Biochemist: The target is an ABM domain-containing protein, with sequence MSRVTFVSRMTVKEGREADFVRLCKQLTEKVHASEPDTLYYEFFRLREPRRYAVIESFASQEAEEAHMNSAALAELGPGIIDCLDGEYVREYLDPFEAP

The starting nanobody, numbered sequentially rather than by an antibody scheme, is QVQLQESGGGLVAAGGSLRLSCAASGNTRGLLLVGWYRQAPGKERELVASIILPIKANYADSVKGRFTISRDNAKNTVYLAMASLKPEDTAVYYCAAADRVRGPLDDLTEEDFDYWGQGTQVTVSS

Predicted structure:
């Protein structure tokens, strides 16, 4: 089983950063508590105004799919998306030894 | 390179239902945005529904409450369930996708989509 790692970069609407951070913290807590096969899950502020990233790493593609179908993401994901304004980009990161 | 293929179109009586499928193949790992467009004869192509990860759907006012977009990531397939169909829904329906969202989610344009299917005809008889 191959690990799956990606970074997503996003822009948050003016006036919505407090909501975004609160929802991201709630989601992160639930992921850490309930997803043993999610190996890394953290949101970050970027140095540009209103720019944020999340780094996610999963033990397998099946673990990524489980996260994407999780109750936590279904509950909190839509509110996080509603805070976004403009660019949202996901970039998969493969290890040097990936096939 | 991502290839999109629509299926499920056809002829249906007014008030009926159809489910369209959009199957994605190729390098699909980066897809974030999928949309359904339609084009009726003599009209401009219009966005009727879109969905992004995590699952957030948006709809044109003309189809709200009648159409539902959904995504099955395991199958790399997006569906458009169409209910209470009207003759005005007659059009070629196109699936479109993108690796990123470049603008406001409630103001998407065709330039926001990188990949397009060939289209499937939906005809609603009165």
């Amino acid at each position: 089983m191959s690990r799956v790692t990606f970074v997503s970069r996003m822009t948050v609407k003016e006036g919505r950063e407090a909501d975004f951070v609160r929802l991201c913290k709630q989601l992160t807590e639930k992921v850490h508590a309930s997803e043993p096969d999610t190996l890394y899950y953290e949101f970050f502020r970027l140095r540009e105004p209103r720019r944020y990233a999340v780094i996610e790493s999963f033990a397998s593609q099946e673990a990524e799919e489980a996260h994407m179908n999780s109750a936590a993401l279904a509950e909190l994901g839509p509110g996080i998306i509603d805070c976004l304004d403009g660019e949202y980009v996901r970039e998969y990161l493969d290890p040097f030894e990936a096939p | 390179q991502v290839q999109l293929q629509e299926s499920g179109g056809g002829l249906v009586a007014a008030g009926g239902s159809l489910r369209l499928s959009c199957a994605a193949s190729g390098n699909t790992r980066g897809l974030l945005l999928v949309g359904w467009y339609r084009q009726a004869p003599g009209k401009e192509r219009e966005l009727v529904a879109s969905i992004i990860l995590p699952i957030k759907a948006n709809y044109a006012d003309s189809v709200k409450g009648r159409f539902t977009i959904s995504r099955d990531n395991a199958k790399n397939t997006v569906y458009l369930a169409m209910a209470s169909l009207k003759p005005e829904d007659t059009a070629v329906y196109y699936c479109a996708a993108a690796d990123r969202v470049r603008g406001p989610l409630d103001d998407l344009t065709e330039e926001d989509f990188d990949y397009w299917g060939q289209g499937t005809q939906v005809t609603v008889s009165s």

Structural biologist: Every structure and binding outcome here comes from computation, not measurement.

Biochemist: The first round is D99Q. The binder's Asp99, in CDR3, only grazes the target's Arg90. What does the change do to binding?

Structural biologist: It leaves predicted binding about the same. Gln99 makes no lasting contact, so the negative charge apparently contributes little. Asp99 stays.

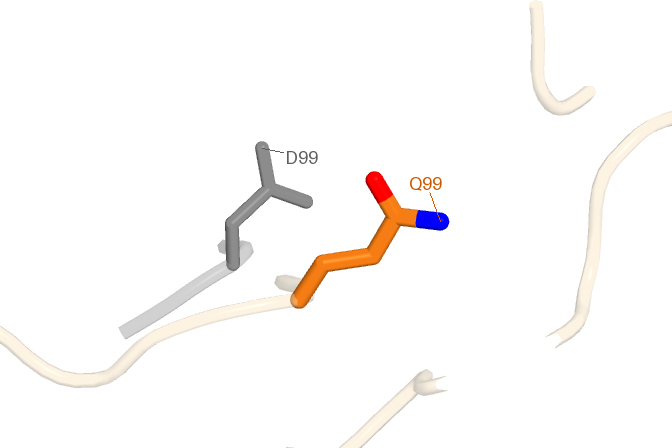
D99Q, with no target residue near enough to draw; close-ups show old side chains gray, new ones orange and target residues blue. Throughout, dashed lines are the polar contacts of just the one model drawn; the description keeps to bonds found in a majority of the models.

Biochemist: Next come K56T and R102M together. In CDR2, Lys56 lies against the target's helical Pro78 and Ile81 and forms a salt bridge with Asp82. In CDR3, Arg102 brushes the target's Glu87. Would I regret ordering this pair?

Structural biologist: Probably; predicted binding gets worse, and no reliable pose emerges. Threonine lacks lysine's reach and charge, a plausible cause, but the two effects can't be separated. Neither change is kept.

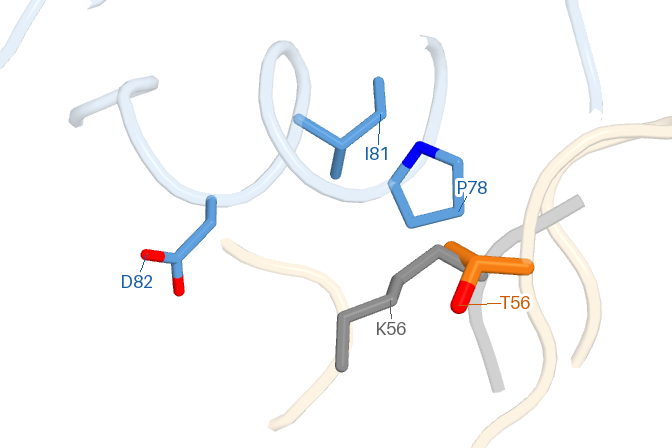
K56T beside the target's Pro78, Ile81 and Asp82.

Biochemist: Arg29, in CDR1, rests on the target's Tyr92, makes a backbone hydrogen bond to it and pairs with Asp94. Would R29S be a step backward?

Structural biologist: Yes, modelled binding worsens, and the binder's placement becomes uncertain. Serine is probably too short to cover the tyrosine ring, and it has no charge.

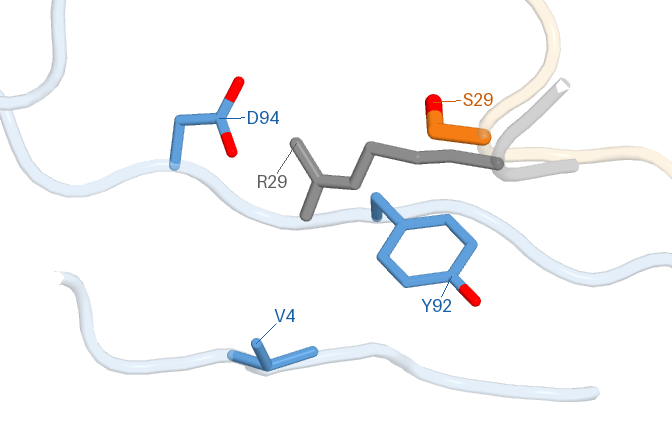
R29S with the target's Val4, Tyr92 and Asp94.

Biochemist: Next door, Gly30 hardly reaches the target's Tyr92. Explain what G30M does.

Structural biologist: Computed binding is essentially unchanged. Met30 only skims the target's Arg90, so the added bulk seems to find no pocket to fill. Glycine stays.

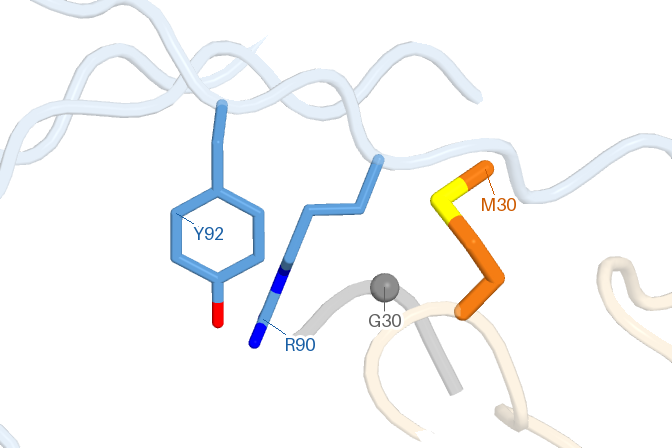
G30M near the target's Arg90 and Tyr92.

Biochemist: Arg100, in CDR3, forms a salt bridge with the target's Glu87 and leans on Val89. Is R100N something I'd regret ordering?

Structural biologist: Not really; predicted binding holds steady. Asn100 still meets Val89 and hydrogen-bonds to the backbone of the target's Arg90, which may offset the lost salt bridge. With no gain, Arg100 remains.

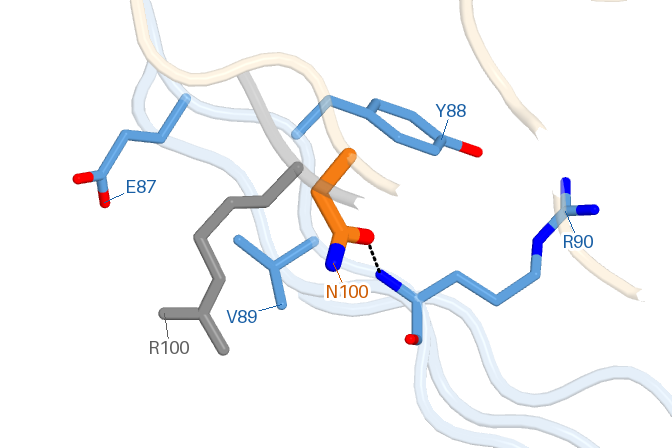
R100N alongside the target's Glu87, Tyr88, Val89 and Arg90.

Biochemist: Now R29M with K56N. Arg29 engages the target's Tyr92 and Asp94, and Lys56 its Pro78, Ile81 and Asp82. Is that a step backward?

Structural biologist: Yes, binding is predicted to weaken, with no dependable pose. Two positive charges that paired with target aspartates go at once, so this round can't assign the blame. Both changes are dropped.

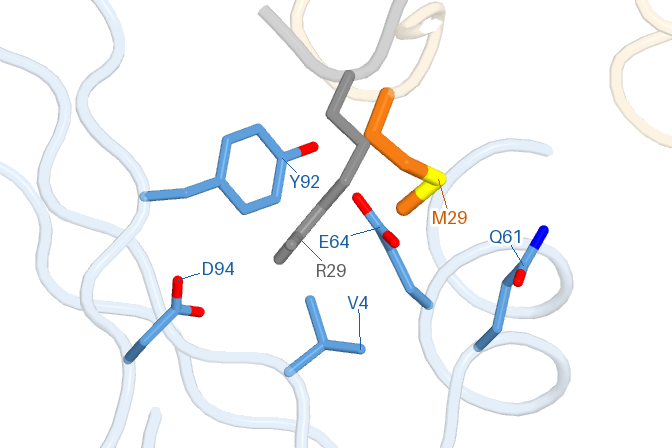
R29M with the target's Val4, Gln61, Glu64, Tyr92 and Asp94.

Biochemist: Leu32, in CDR1, sits against the target's Tyr88, while Arg102 just reaches Glu87. What do L32A and R102I do together?

Structural biologist: They impair predicted binding, and the complex has no convincing arrangement. Alanine may leave the tyrosine uncovered, though R102I could also contribute. Neither is carried forward.

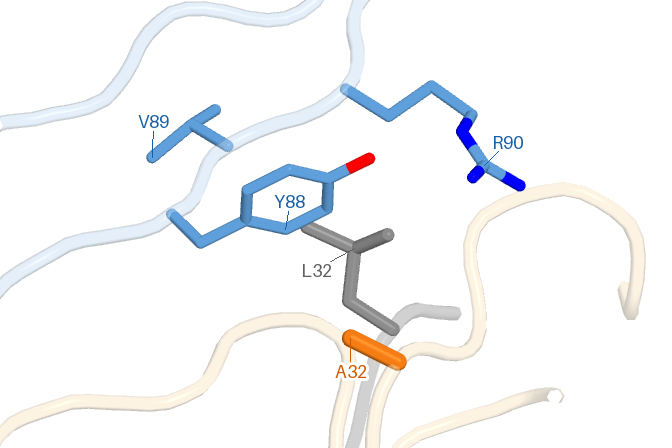
L32A beside the target's Tyr88, Val89 and Arg90.

Biochemist: Take L32Q alone, replacing that same leucine against Tyr88. Would I regret it?

Structural biologist: Probably; computed binding falls, again without a trustworthy pose. Glutamine is similar in size but polar, which suggests this spot needs a hydrophobic side chain. Leu32 stays.

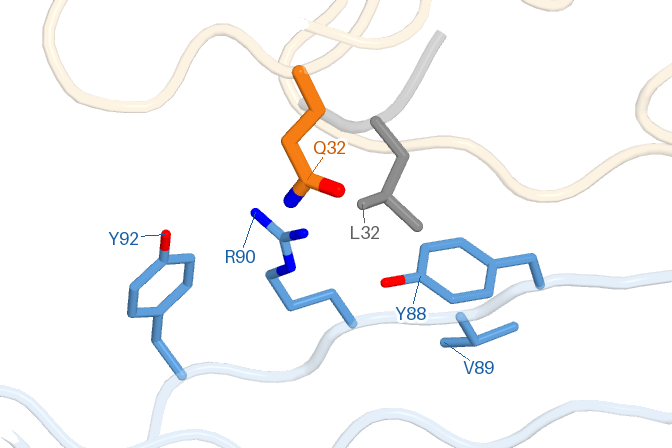
L32Q with the target's Tyr88, Val89, Arg90 and Tyr92.

Biochemist: And R102K, where the arginine has only a glancing contact with the target's Glu87? A step backward?

Structural biologist: No, the prediction is more like standing still. Lys102 grazes the target's Gly86 and Glu87, and either positive side chain seems to serve at this loose contact. Arginine is retained.

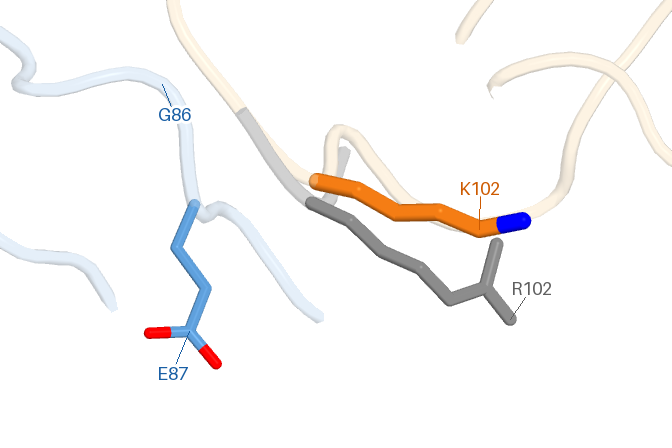
R102K near the target's Gly86 and Glu87.

Biochemist: Back to Arg29, with its hold on the target's Tyr92 and Asp94. What does R29K do?

Structural biologist: It leaves modelled binding roughly level, so Arg29 stays. Lys29 still rests on Tyr92, without the hydrogen bond or salt bridge. Given the serine result, a long, perhaps positive, side chain seems to matter more than those particular bonds.

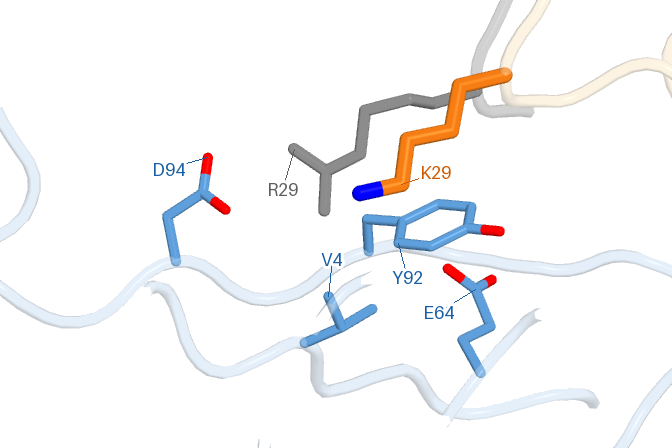
R29K with the target's Val4, Glu64, Tyr92 and Asp94.

Biochemist: Ile52, in CDR2, touches the target's Ile81. Would I regret ordering I52R?

Structural biologist: Probably; expected binding gets worse, and the pose is unresolved. Putting a charge against a hydrophobic side chain likely costs it water without supplying a partner. The starting nanobody is still the best design so far.

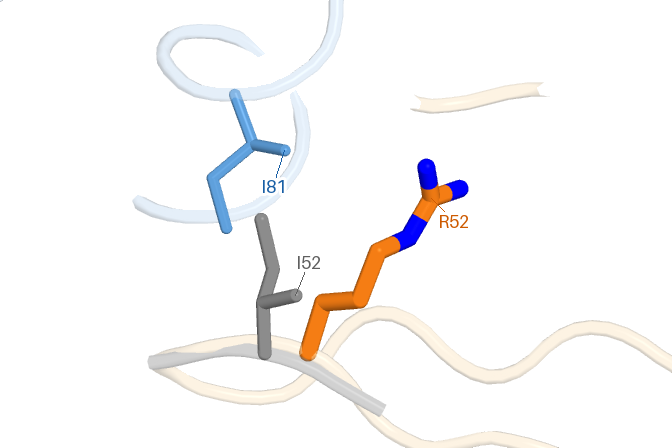
I52R next to the target's Ile81.

Biochemist: Pro54, also in CDR2, lies against the target's helical Leu73. Would P54N be a step backward?

Structural biologist: No, a predicted step forward, giving a new best design so far. Asn54 only brushes the target's Met68 and Asn69, and Arg29 loses its salt bridge to Asp94. These contacts don't explain the gain, though removing proline's rigid ring may let the loop settle differently.

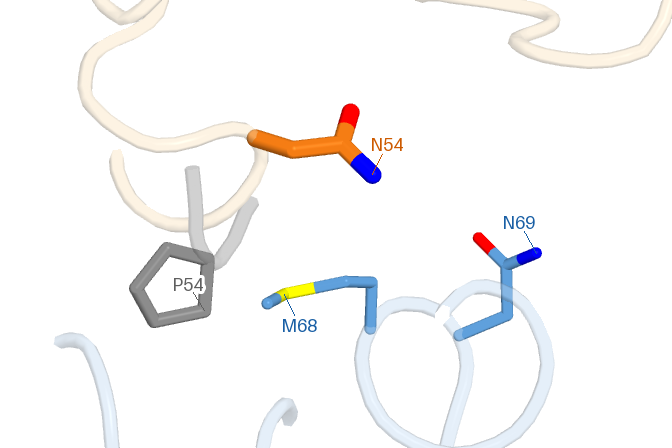
P54N near the target's Met68 and Asn69, with the old binder laid onto the new pose.

Biochemist: On top of P54N come V34A and V101G. Val34, in CDR1, has no stable target contact. Val101, in CDR3, now lies against the target's Tyr88, and their backbones share a hydrogen bond. What does the pair do?

Structural biologist: It enhances predicted binding, and both changes are kept. Ala34 still makes no steady contact, while Gly101 preserves the backbone bond. The binder's Arg100 and Arg102 now press against Glu87 and its Ala74 meets Glu65, while its Leu53 leaves Tyr88. Smaller side chains may let the loops reseat, but neither change can be credited alone.

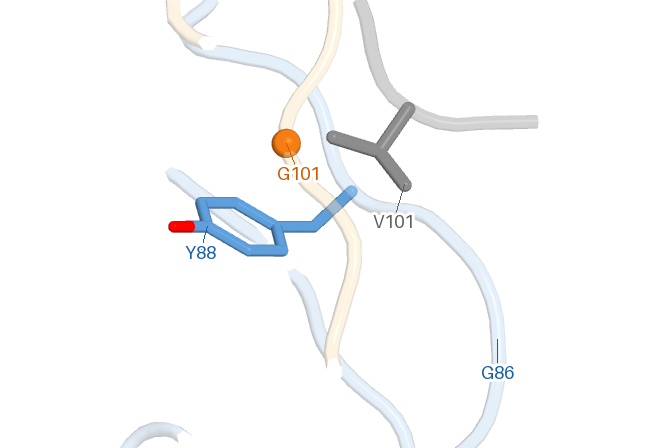
V101G with the target's Gly86 and Tyr88.

Biochemist: In this design, Leu32 contacts the target's Tyr88 and Arg90. Is L32I an order I'd regret?

Structural biologist: No, it improves computed binding and is carried forward. Of those two partners, Ile32 keeps only Tyr88. Elsewhere, Arg100 regains Val89, while Ala74 loses Glu65 and Arg102 eases off Glu87. The binder's Asp112 also no longer sits close to Glu87. Isoleucine stays hydrophobic, and its different branching may shift the fit enough to relieve that repulsion between negative charges.

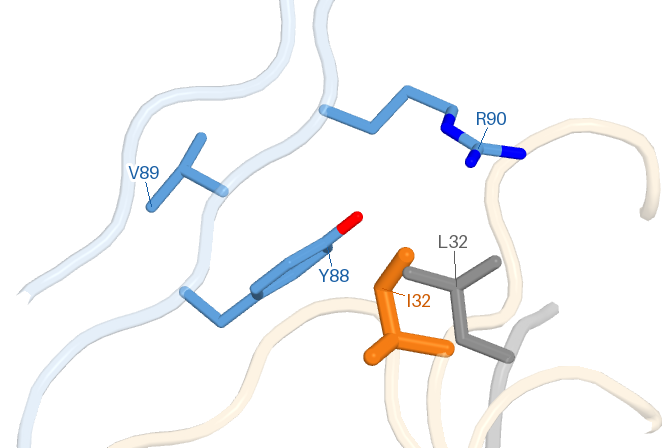
L32I beside the target's Tyr88, Val89 and Arg90.

Biochemist: Now K56N by itself. Lys56 still lies along the target's Pro78 and Ile81 and pairs with Asp82. Would that be a step backward?

Structural biologist: Yes, predicted binding worsens sharply, so Lys56 stays. Asn56 retains only Pro78. Elsewhere, Ile32 gains Arg90 and Arg100 loses Val89. Lysine apparently does two jobs, with its carbon chain covering the helix and its charged tip meeting Asp82. That also fits both earlier paired losses that replaced it.

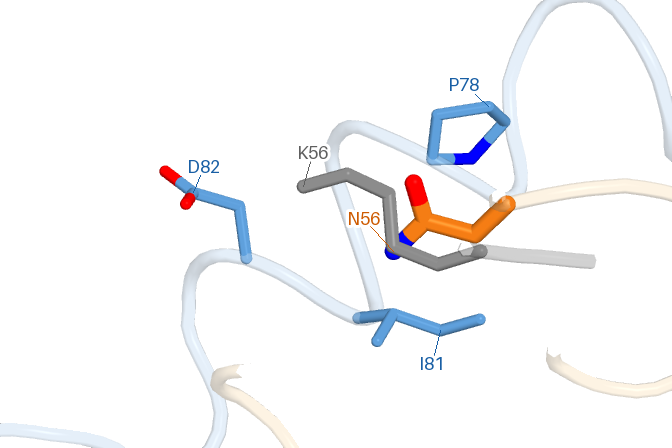
K56N with the target's Pro78, Ile81 and Asp82.

Biochemist: Ile52 still touches just the target's Ile81. Explain what I52F does to binding.

Structural biologist: It enhances modelled binding and is kept. Phe52 reaches the target's Ile81, Leu84 and Tyr88. Around it, Leu53 meets Met68, Asn54 hydrogen-bonds to Asn69 and Ile32 gains Arg90, though Arg100 loses Val89. The aromatic ring likely fills a hydrophobic patch that isoleucine only partly covers and that charged arginine suits poorly.

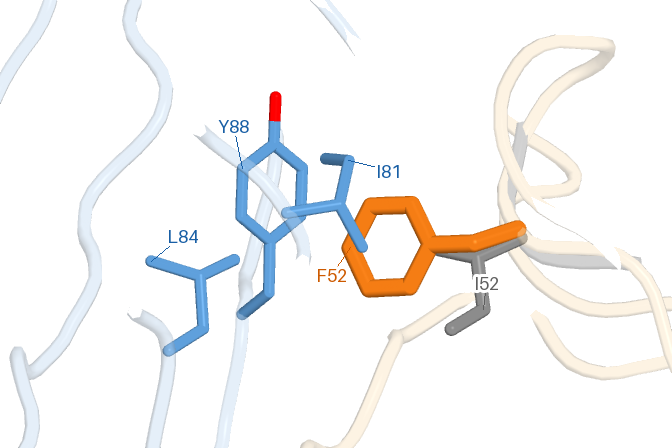
I52F with the target's Ile81, Leu84 and Tyr88.

Biochemist: Which design comes out best overall?

Structural biologist: The one carrying L32I, V34A, I52F, P54N and V101G. It is predicted to bind far better than the start, with a confidently modelled interface. Its sequence is QVQLQESGGGLVAAGGSLRLSCAASGNTRGLILAGWYRQAPGKERELVASIFLNIKANYADSVKGRFTISRDNAKNTVYLAMASLKPEDTAVYYCAAADRGRGPLDDLTEEDFDYWGQGTQVTVSS

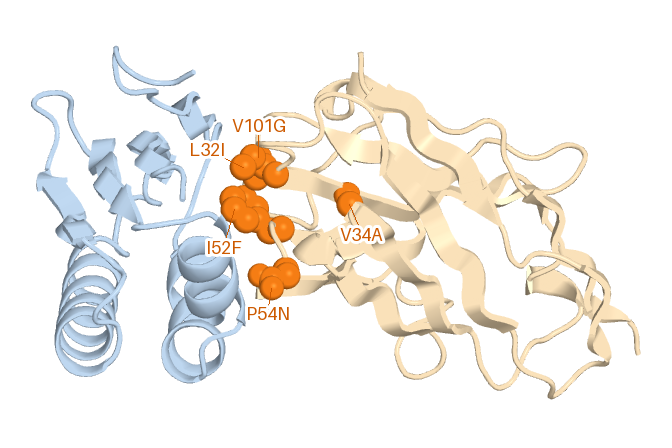
The final complex, with the target pale blue, the binder pale orange and side chains that differ from the start as orange spheres.

Biochemist: So what does this target want from a binder?

Structural biologist: The predictions favor hydrophobic cover for the target's Ile81, Leu84 and Tyr88, with an aromatic ring at binder position 52 and isoleucine at 32. Along the target's helices, the binder's Leu53 meets Met68, and its Ile55 spans Met68, Leu73, Gly77 and Pro78, though neither position is varied here. Position 54 does better with asparagine, which ends up hydrogen-bonded to Asn69 and the Met68 backbone, than with proline. Position 56 favors a long, positive side chain that reaches Asp82.

In CDR3, Gly101 and Gly103 bond backbone to backbone with the target's Tyr88 and Gly86, and Pro104 rests on its Lys13. Arg100 pairs with the target's Glu87, although asparagine does about as well in the starting design. In that same design, position 29 favors arginine or lysine against Tyr92, but it isn't among the final design's main contacts.

The single changes tried at binder positions 30, 99 and 102 offer little. The predictions argue against serine at 29, a polar side chain at 32, a positive charge at 52 and, most strongly, trading Lys56 for a short, neutral residue.